Biochemist: The target is a tetratricopeptide repeat protein from Streptomyces, possibly a single domain of it: MRNSLAQWRWESGDVSGGIAALEQLLADRERILGVDHPDTLATSHHLAAWRGWDGDVASAATAAEQRLAHLIQTLGPDHPETLGIRAGLAWWQAEGGNVAGAAESVERLLDDQVRVLGPDHPETLEARGNLAEWRGRLGDVAGAVAALEQL

The starting design is a 94-residue minibinder: SEEKEKLLIQLDRMKKYKKKEFIRDISKYEEEGNEKKLEDAKKLYDFIFKLIDIVTEKAKKGEDTSSDRKKLYKAVEIQGNGGLDEEQEELMSN

The predicted pose of the binder on its target:
């Protein structure tokens, strides 16, 4: 019985049925735990990722923006979790076609990541890899090579 | 087919996003010194990535993916929820 709801969500093998089940879980957590409870927020973030994977990239980006605003208020702008959400938001922006905006956001994020996490931290290195990829997609080959050389 | 193309795009997005989450989780558990969570995360992510690759290759070949997709989606849900504690899951079931 312990994971009965989770089993039901994926028995169909169908993403849309699973999204509907996650929507119900979110509503239940909002009612039982409250909208600001960490588990409720985590479920909201997880649901948004599924929607984005299914093609609703705009919904995923909007959810990341809302979570970012919340984390800035609760943990501060320099907290590693806050920086992680900034990275995720940029990624969804690039998936939605705004590659230039994503690259600009990650350039600013990298300044903060280097200061807070260090230049060799795995998340800092991952952001540099994304920047290189996005600069390449924008036709900025020199900039893409420069980002790769810093890895 | 259009259905095959949508699945392949979905799997690609999932794989890239999960790689980002893998890096963040591993870094966090290493900094916390939580060896059990670190090893469990490595195993669960490895299982997820292998399943993504299996479903991707079967989809490209036109083979049935439904059984593998069910396993994949369950594993992703378990990872994404951080292994909900039993009391919270039981409460939500009632």
């Amino acid at each position: 019985m312990r994971n009965s709801l989770a089993q039901w969500r994926w028995e169909s093998g169908d993403v849309s049925g699973g999204i509907a089940a996650l929507e119900q879980l979110l509503a239940d957590r909002e009612r039982i735990l409250g909208v600001d409870h960490p588990d409720t927020l985590a479920t909201s973030h997880h649901l948004a990722a599924w929607r984005g994977w299914d093609g609703d990239v705009a919904s995923a980006a909007t959810a990341a923006e809302q979570r970012l605003a919340h984390l800035i208020q609760t943990l501060g702008p320099d907290h590693p979790e806050t920086l992680g959400i900034r990275a995720g938001l940029a990624w969804w922006q690039a998936e939605g076609g705004n590659v230039a905006g994503a690259a600009e956001s990650v350039e600013r994020l990298l300044d903060d990541q280097v200061r807070v996490l260090g230049p060799d931290h795995p998340e800092t290195l991952e952001a540099r890899g994304n920047l290189a990829e996005w600069r390449g997609r924008l036709g900025d080959v020199a900039g893409a090579v420069a980002a790769l050389e810093q890895l | 087919s259009e259905e095959k193309e949508k699945l392949l795009i979905q799997l690609d997005r999932m794989k890239k996003y999960k790689k980002k989450e893998f890096i963040r989780d591993i870094s966090k558990y290493e900094e916390e010194g939580n060896e059990k969570k670190l090893e469990d995360a490595k195993k669960l992510y490895d299982f997820i990535f292998k399943l993504i690759d299996i479903v991707t290759e079967k989809a490209k070949k036109g083979e049935d993916t439904s059984s593998d997709r069910k396993k994949l989606y369950k594993a992703v849900e378990i990872q994404g929820n951080g292994g909900l504690d039993e009391e919270q899951e039981e409460l939500m079931s009632n």

How does it sit?

Structural biologist: Mainly on its first and third helices. In helix 1, the binder's R13, M14 and Y17 meet a patch of target tryptophans, W50, W53, W91 and W92, while its I23 lies against target P122, E123 and E126. In helix 3, its Y73, V76 and E77 cover target W10, W50 and W53 between them. All structures and outcomes here are computed, and none is confirmed by experiment. The best design so far serves as the parent for the next.

Biochemist: Take E77→R + L84→V. The binder's E77 forms a salt bridge with target R9 and a hydrogen bond with target W10, while loop residue L84 grazes target R29.

Structural biologist: Predicted binding is weaker. R77 lies against target W10 and W50 and bonds to the W10 backbone, but the salt bridge is gone, and V84 has no lasting contact. A positive charge beside the target's R9 is a likely liability.

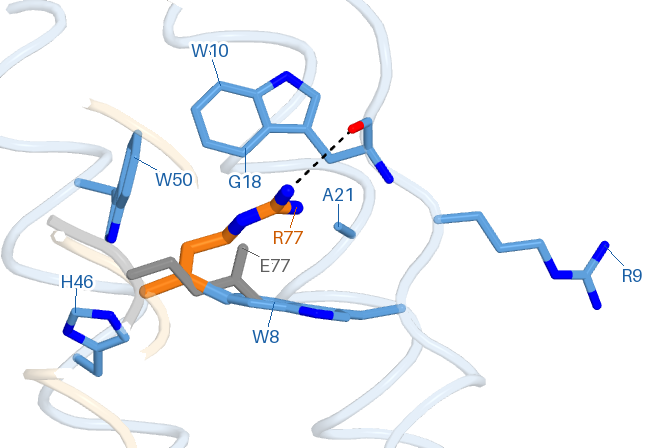
E77→R near target R9, W10 and W50, with the old side chain gray, the new one orange and target residues blue. Each close-up shows one of several predicted models, with close polar atoms joined by dashes; the text follows the consensus of the predictions, so the two can differ.

Biochemist: What about E89→D + L91→K in helix 4? The old residues only brush target N3 and I32, respectively.

Structural biologist: They give weaker predicted binding. Neither new residue engages the target. Elsewhere, the binder's Y17 loses its hydrogen bond to target H45, and its M92 leaves target L25, so the effect may be indirect.

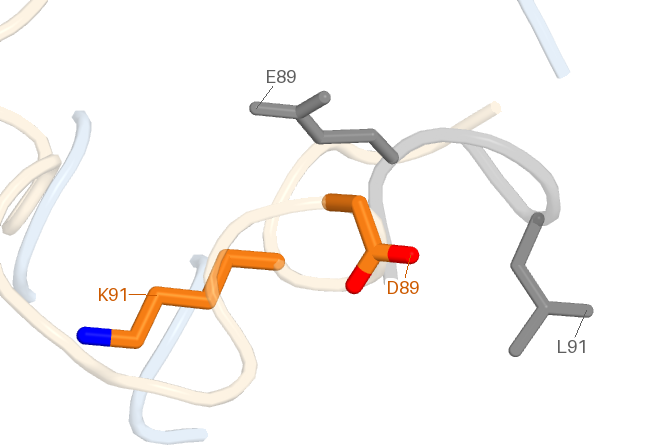
L91→K and E89→D, with the old binder laid onto the new pose and no target residue close enough to draw.

Biochemist: Then V76→W + E90→W. V76 nestles against target W50 and W53, and E90, in helix 4, just reaches target R2.

Structural biologist: Predicted binding is much weaker, with no reliable placement of the binder. A tryptophan may be too bulky for the valine's space, though either edit could be responsible.

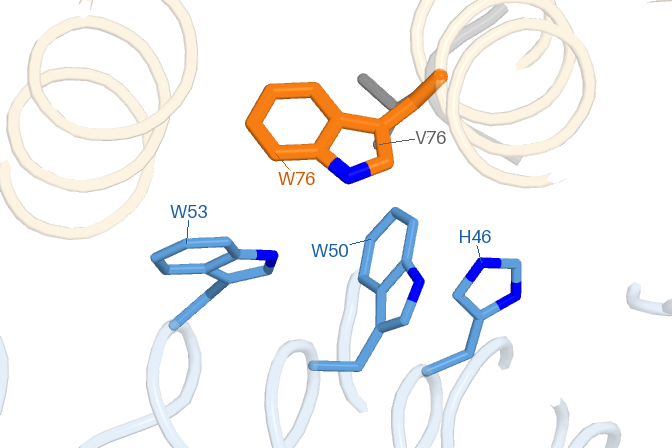
V76→W beside target H46, W50 and W53.

Biochemist: And K20→M + E86→D? K20, in helix 1, lies against target G88, W91 and E126, while E86, in helix 4, makes no regular contact.

Structural biologist: Predicted binding is stronger, and this becomes the parent. M20 keeps target W91 and E126, and D86 stays clear of the target. Methionine's flexible, nonpolar chain may suit the tryptophan better than lysine does, but the two edits aren't separated.

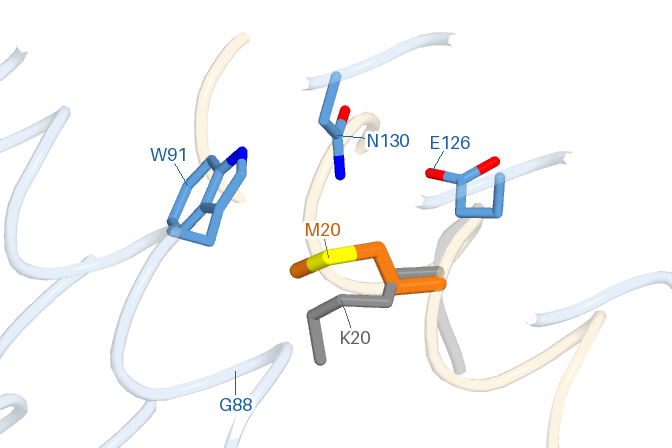
K20→M among target G88, W91, E126 and N130.

Biochemist: In helix 3, Y73→E + G80→L? Y73 touches target W10, G13, V15 and W50, and the G80 backbone hydrogen-bonds to target H46.

Structural biologist: The result is far weaker predicted binding and a shifted pose. E73 only skims target W8 and G18, while L80 leans on target H46. A carboxylate is probably a poor substitute for a ring on this nonpolar surface, and leucine's bulk may add to the displacement.

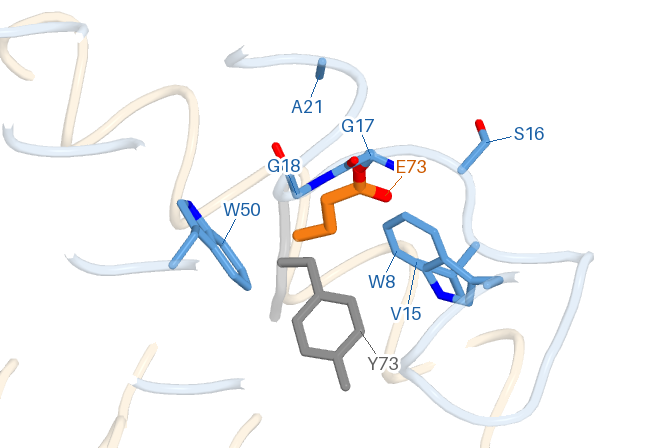
Y73→E near target W8, V15, G18 and W50.

Biochemist: How about R13→K + E77→Q? R13 rests on target W53 and W91 and pairs with target E95. E77 pairs with target R9 and touches target W10.

Structural biologist: Predicted binding is much weaker, and no dependable pose emerges. Glutamine cannot form a salt bridge, and lysine lacks arginine's flat guanidinium group, so both helices may lose grip at once.

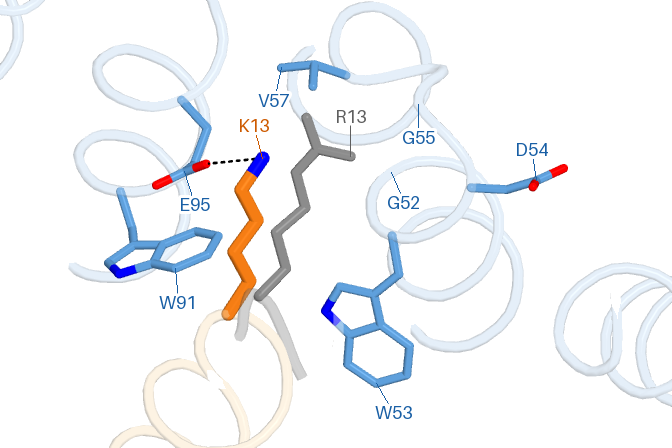
R13→K near target W53, W91 and E95.

Biochemist: Consider Y17→D + K74→E. Y17 bonds to target H45 amid target A49, W53, W91 and W92. K74, in helix 3, lies along target Q7 and W10 and pairs with target E11.

Structural biologist: Far weaker predicted binding, without a trustworthy pose. Plausibly, aspartate is unwelcome among the tryptophans and the new glutamate repels the target's E11.

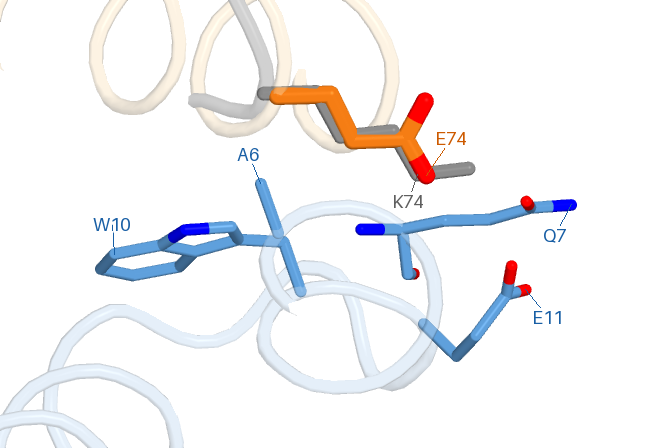
K74→E near target Q7, W10 and E11, with the variant laid onto the earlier design's pose.

Biochemist: What of Y17→I + E31→N? Y17 sits in that tryptophan pocket, and E31, farther along helix 1, hydrogen-bonds to target H121.

Structural biologist: Predicted binding becomes much weaker. I17 keeps target W91 and W92 but loses H45, A49 and W53, and N31 lets go of the target. The binder's K74 also parts from target E11. Isoleucine is nonpolar but probably too short to span the pocket.

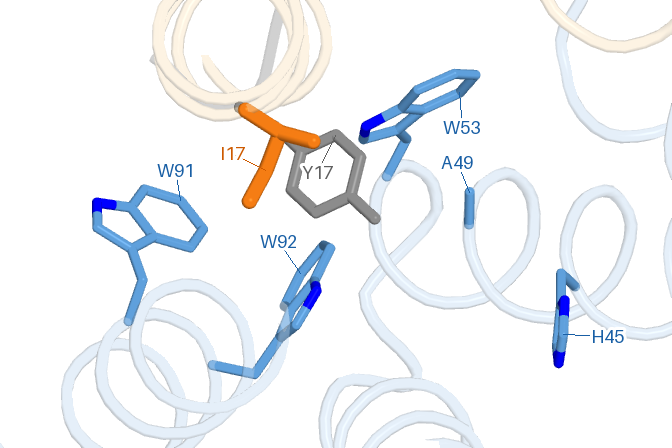
Y17→I among target H45, A49, W53, W91 and W92.

Biochemist: And R13→M + I23→V? R13 has its two tryptophans and its salt bridge, while I23 covers target P122, E123 and E126.

Structural biologist: That pair makes predicted binding far weaker. M13 still touches target W53 and W91 but cannot pair with target E95. V23 falls short of target E126, and the binder's K74 loses its salt bridge. Nonpolar contact alone seems insufficient at binder position 13.

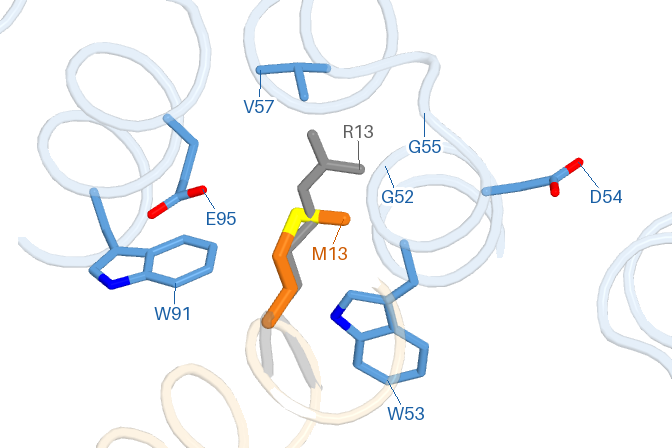
R13→M near target W53, W91 and E95.

Biochemist: Now Q10→K + Y73→H. Q10, in helix 1, hydrogen-bonds to target D54, and Y73 spans target W10, G13, V15 and W50.

Structural biologist: Predicted binding is much weaker, and the pose moves. K10 gains a salt bridge with target D54 and touches target W50 and W53, but H73 retains only W50. The binder's K74 and G80 lose their polar links too. A smaller, more polar ring probably cannot fill the tyrosine's site, and the new salt bridge doesn't compensate.

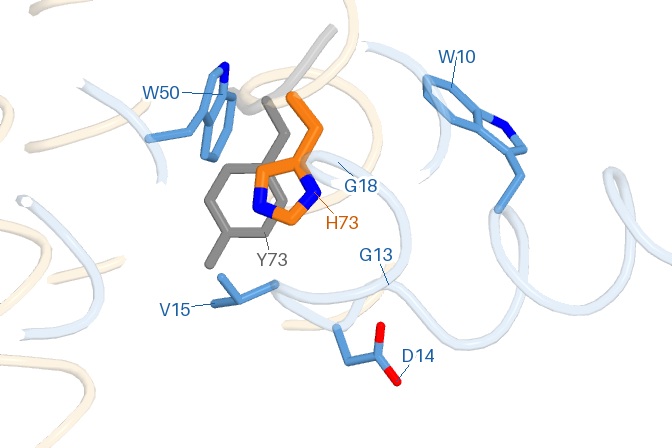
Y73→H near target W10, G13, V15 and W50.

Biochemist: What happens with V76→G + L84→F? V76 sits against target W50 and W53, and L84 has no consistent contact in this parent.

Structural biologist: The binder shifts, with far weaker predicted binding. G76 makes a backbone hydrogen bond to target H46 but abandons the tryptophans, and F84 finds no partner. The binder's Y17 also slips off target W53. Glycine likely leaves a gap and loosens the helix. Together with the tryptophan design, this suggests position 76 suits a modest side chain.

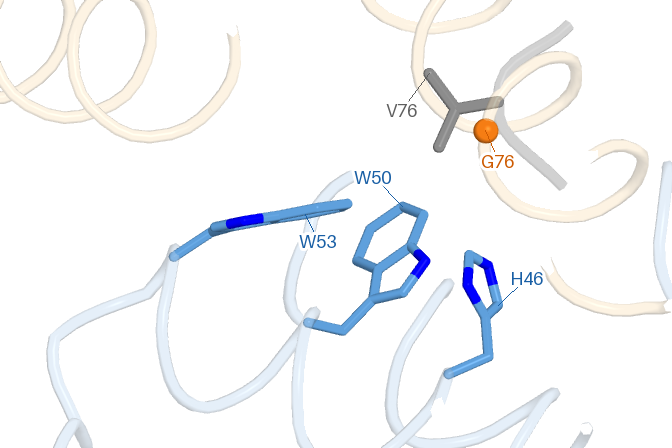
V76→G beside target H46, W50 and W53.

Biochemist: Take Y17→F + I23→V. Y17 bonds to target H45 from the tryptophan pocket, and I23 reaches target P122, E123 and E126.

Structural biologist: Predicted binding is weaker, though less severely than in the other position 17 designs. F17 keeps all three tryptophans but loses target H45 and A49, and V23 again misses target E126. The ring apparently preserves much of the fit. The milder loss also suggests that R13→M contributed to the large drop when it accompanied I23→V.

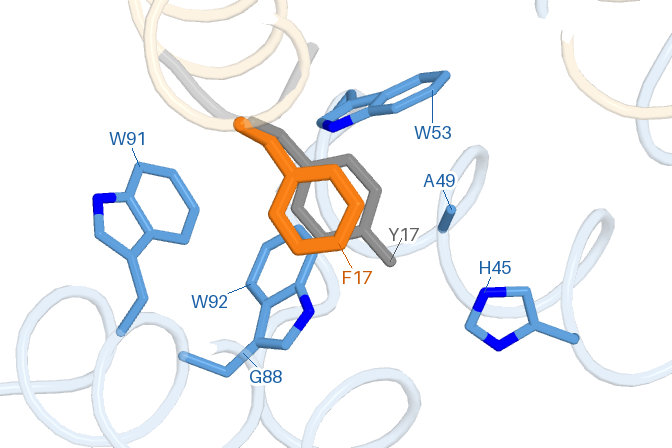
Y17→F among target H45, A49, W53, W91 and W92.

Biochemist: How about R13→K + E90→K? R13 links target W53, W91 and E95, whereas E90 makes no stable contact.

Structural biologist: Much weaker predicted binding follows. K13 keeps only target W91, K90 engages nothing, and the binder's K74 separates from target E11. Positive charge alone seems insufficient too. Arginine's guanidinium may be what lets one residue both lie against tryptophan and reach the glutamate.

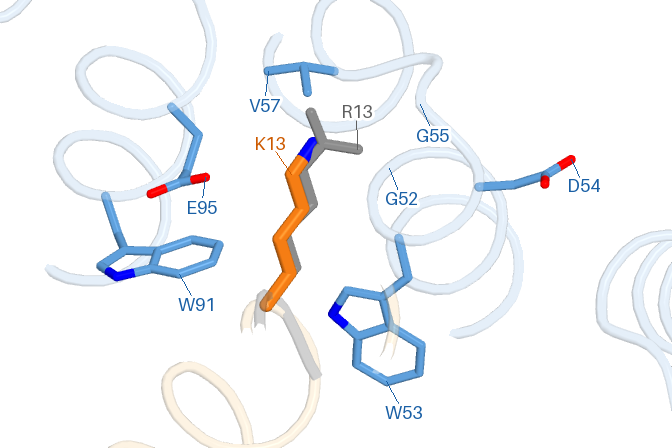
R13→K beside target W53, W91 and E95.

Biochemist: And I23→L + E31→N? I23 contacts target P122, E123 and E126, and E31 bonds to target H121.

Structural biologist: Predicted binding is essentially unchanged, so the parent stays. L23 keeps all three contacts. N31 loses its bond, while the binder's K19 gains a salt bridge with target E126. Leucine appears to fit, and the H121 bond looks dispensable, which points to Y17→I as the main cost in the earlier design with E31→N.

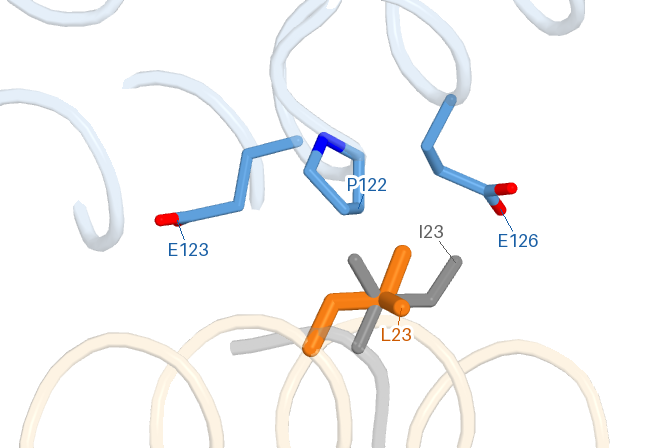
I23→L against target P122, E123 and E126.

Biochemist: Consider Q10→D + S27→Q, both in helix 1. Q10 bonds to target D54, and S27 lightly touches target H121, P122 and E123.

Structural biologist: Predicted binding is far weaker, and the binder's position becomes uncertain. Repulsion between the new aspartate and target D54 is a reasonable guess, though the larger glutamine could also crowd its site.

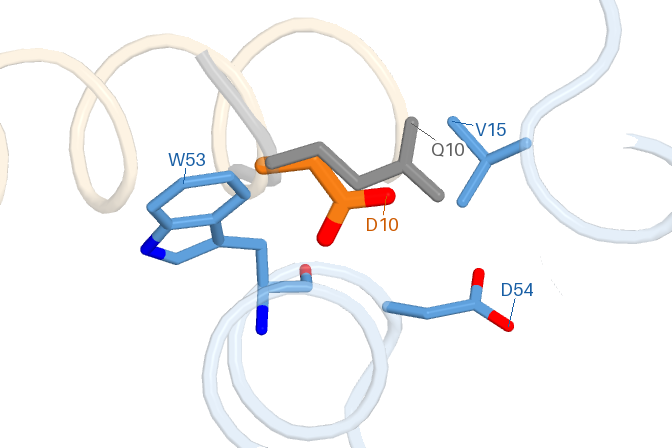
Q10→D near target V15, W53 and D54, with the variant laid onto the earlier design's pose.

Biochemist: In the same helix, K6→P + E21→A? K6 forms a salt bridge with target D54, and E21 grazes target H45.

Structural biologist: No convincing pose appears, and predicted binding is much weaker. Proline removes the charge and tends to break helices, making it the likelier cause, but alanine's share is unknown.

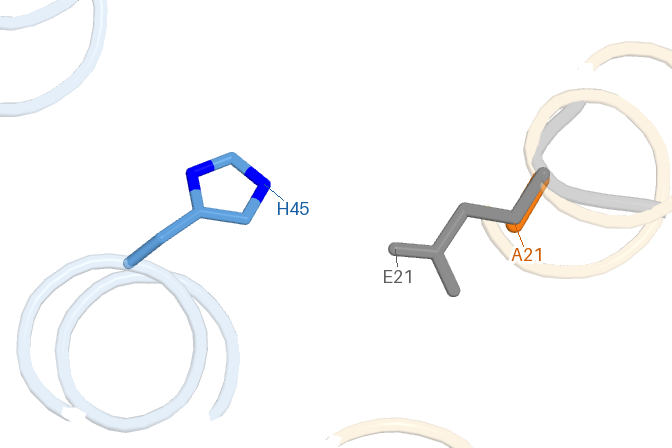
E21→A near target H45, with the variant laid onto the earlier design's pose.

Biochemist: What about S66→L + E77→D in helix 3? S66 has no persistent contact, and E77 pairs with target R9 beside target W10.

Structural biologist: These give stronger predicted binding, and both carry forward in a new parent. D77 keeps target R9 and W10, adds target A6 and hydrogen-bonds to target H46, which the binder's G80 releases. L66 just brushes target S12 and G13. The shorter acid may fit neatly between the target's R9 and H46, though leucine could contribute.

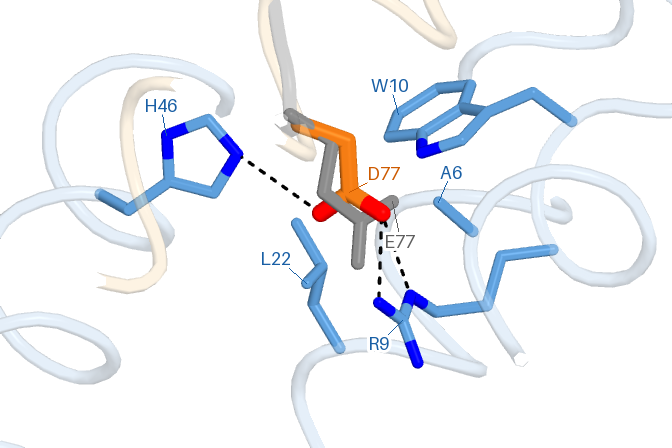
E77→D among target A6, R9, W10 and H46.

Biochemist: And M14→Q + K70→I? M14 lies against target W50 and W53. K70, in helix 3, touches target E11 and bonds to its backbone.

Structural biologist: Predicted binding is far weaker, with no settled pose. Glutamine brings a polar group to the tryptophans, and isoleucine's side chain cannot hydrogen-bond, so either could explain it.

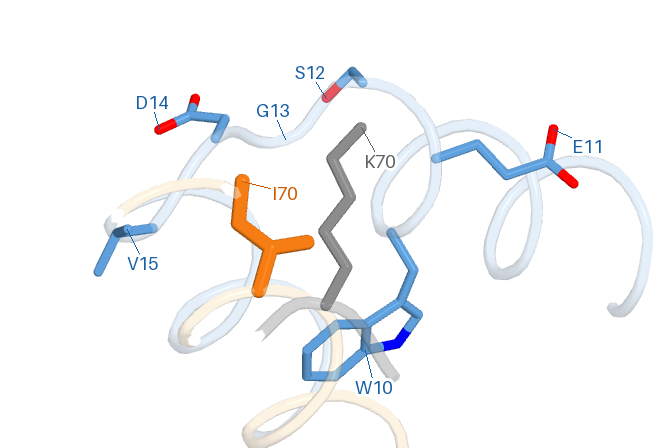
K70→I near target W10, E11, S12 and G13.

Biochemist: Which design is best overall?

Structural biologist: The one carrying K20→M + E86→D + S66→L + E77→D. Its predicted binding is much stronger than the starting design's, and its interface is modelled with confidence.

Its sequence is: SEEKEKLLIQLDRMKKYKKMEFIRDISKYEEEGNEKKLEDAKKLYDFIFKLIDIVTEKAKKGEDTLSDRKKLYKAVDIQGNGGLDDEQEELMSN

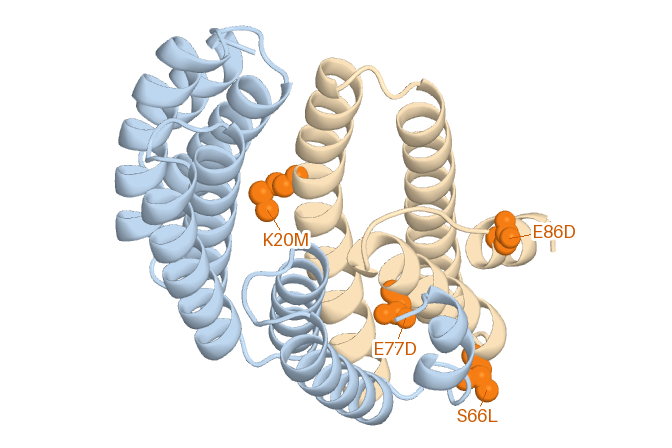
The whole final complex, with the target pale blue, the binder pale orange and side chains that differ from the start as orange spheres.

Biochemist: So what does this target want from a binder?

Structural biologist: The edits came in pairs, so individual preferences are inferences. The predictions favor close coverage of the target's tryptophans: tyrosines at binder positions 17 and 73, a compact valine at 76, methionine at 14 and probably 20, and isoleucine or leucine at 23.

Around that core, they favor matched polar partners. These are arginine at binder position 13 for target E95, an acid at 77, apparently best aspartate, for target R9 and H46, lysines at 70 and 74 for target E11, and glutamine at 10 for target D54.

They disfavor placing like charges opposite target R9, E11 or D54, shrinking or charging the two tyrosines, trading the binder's R13 for lysine or methionine, putting glycine or tryptophan at 76, and introducing proline into helix 1.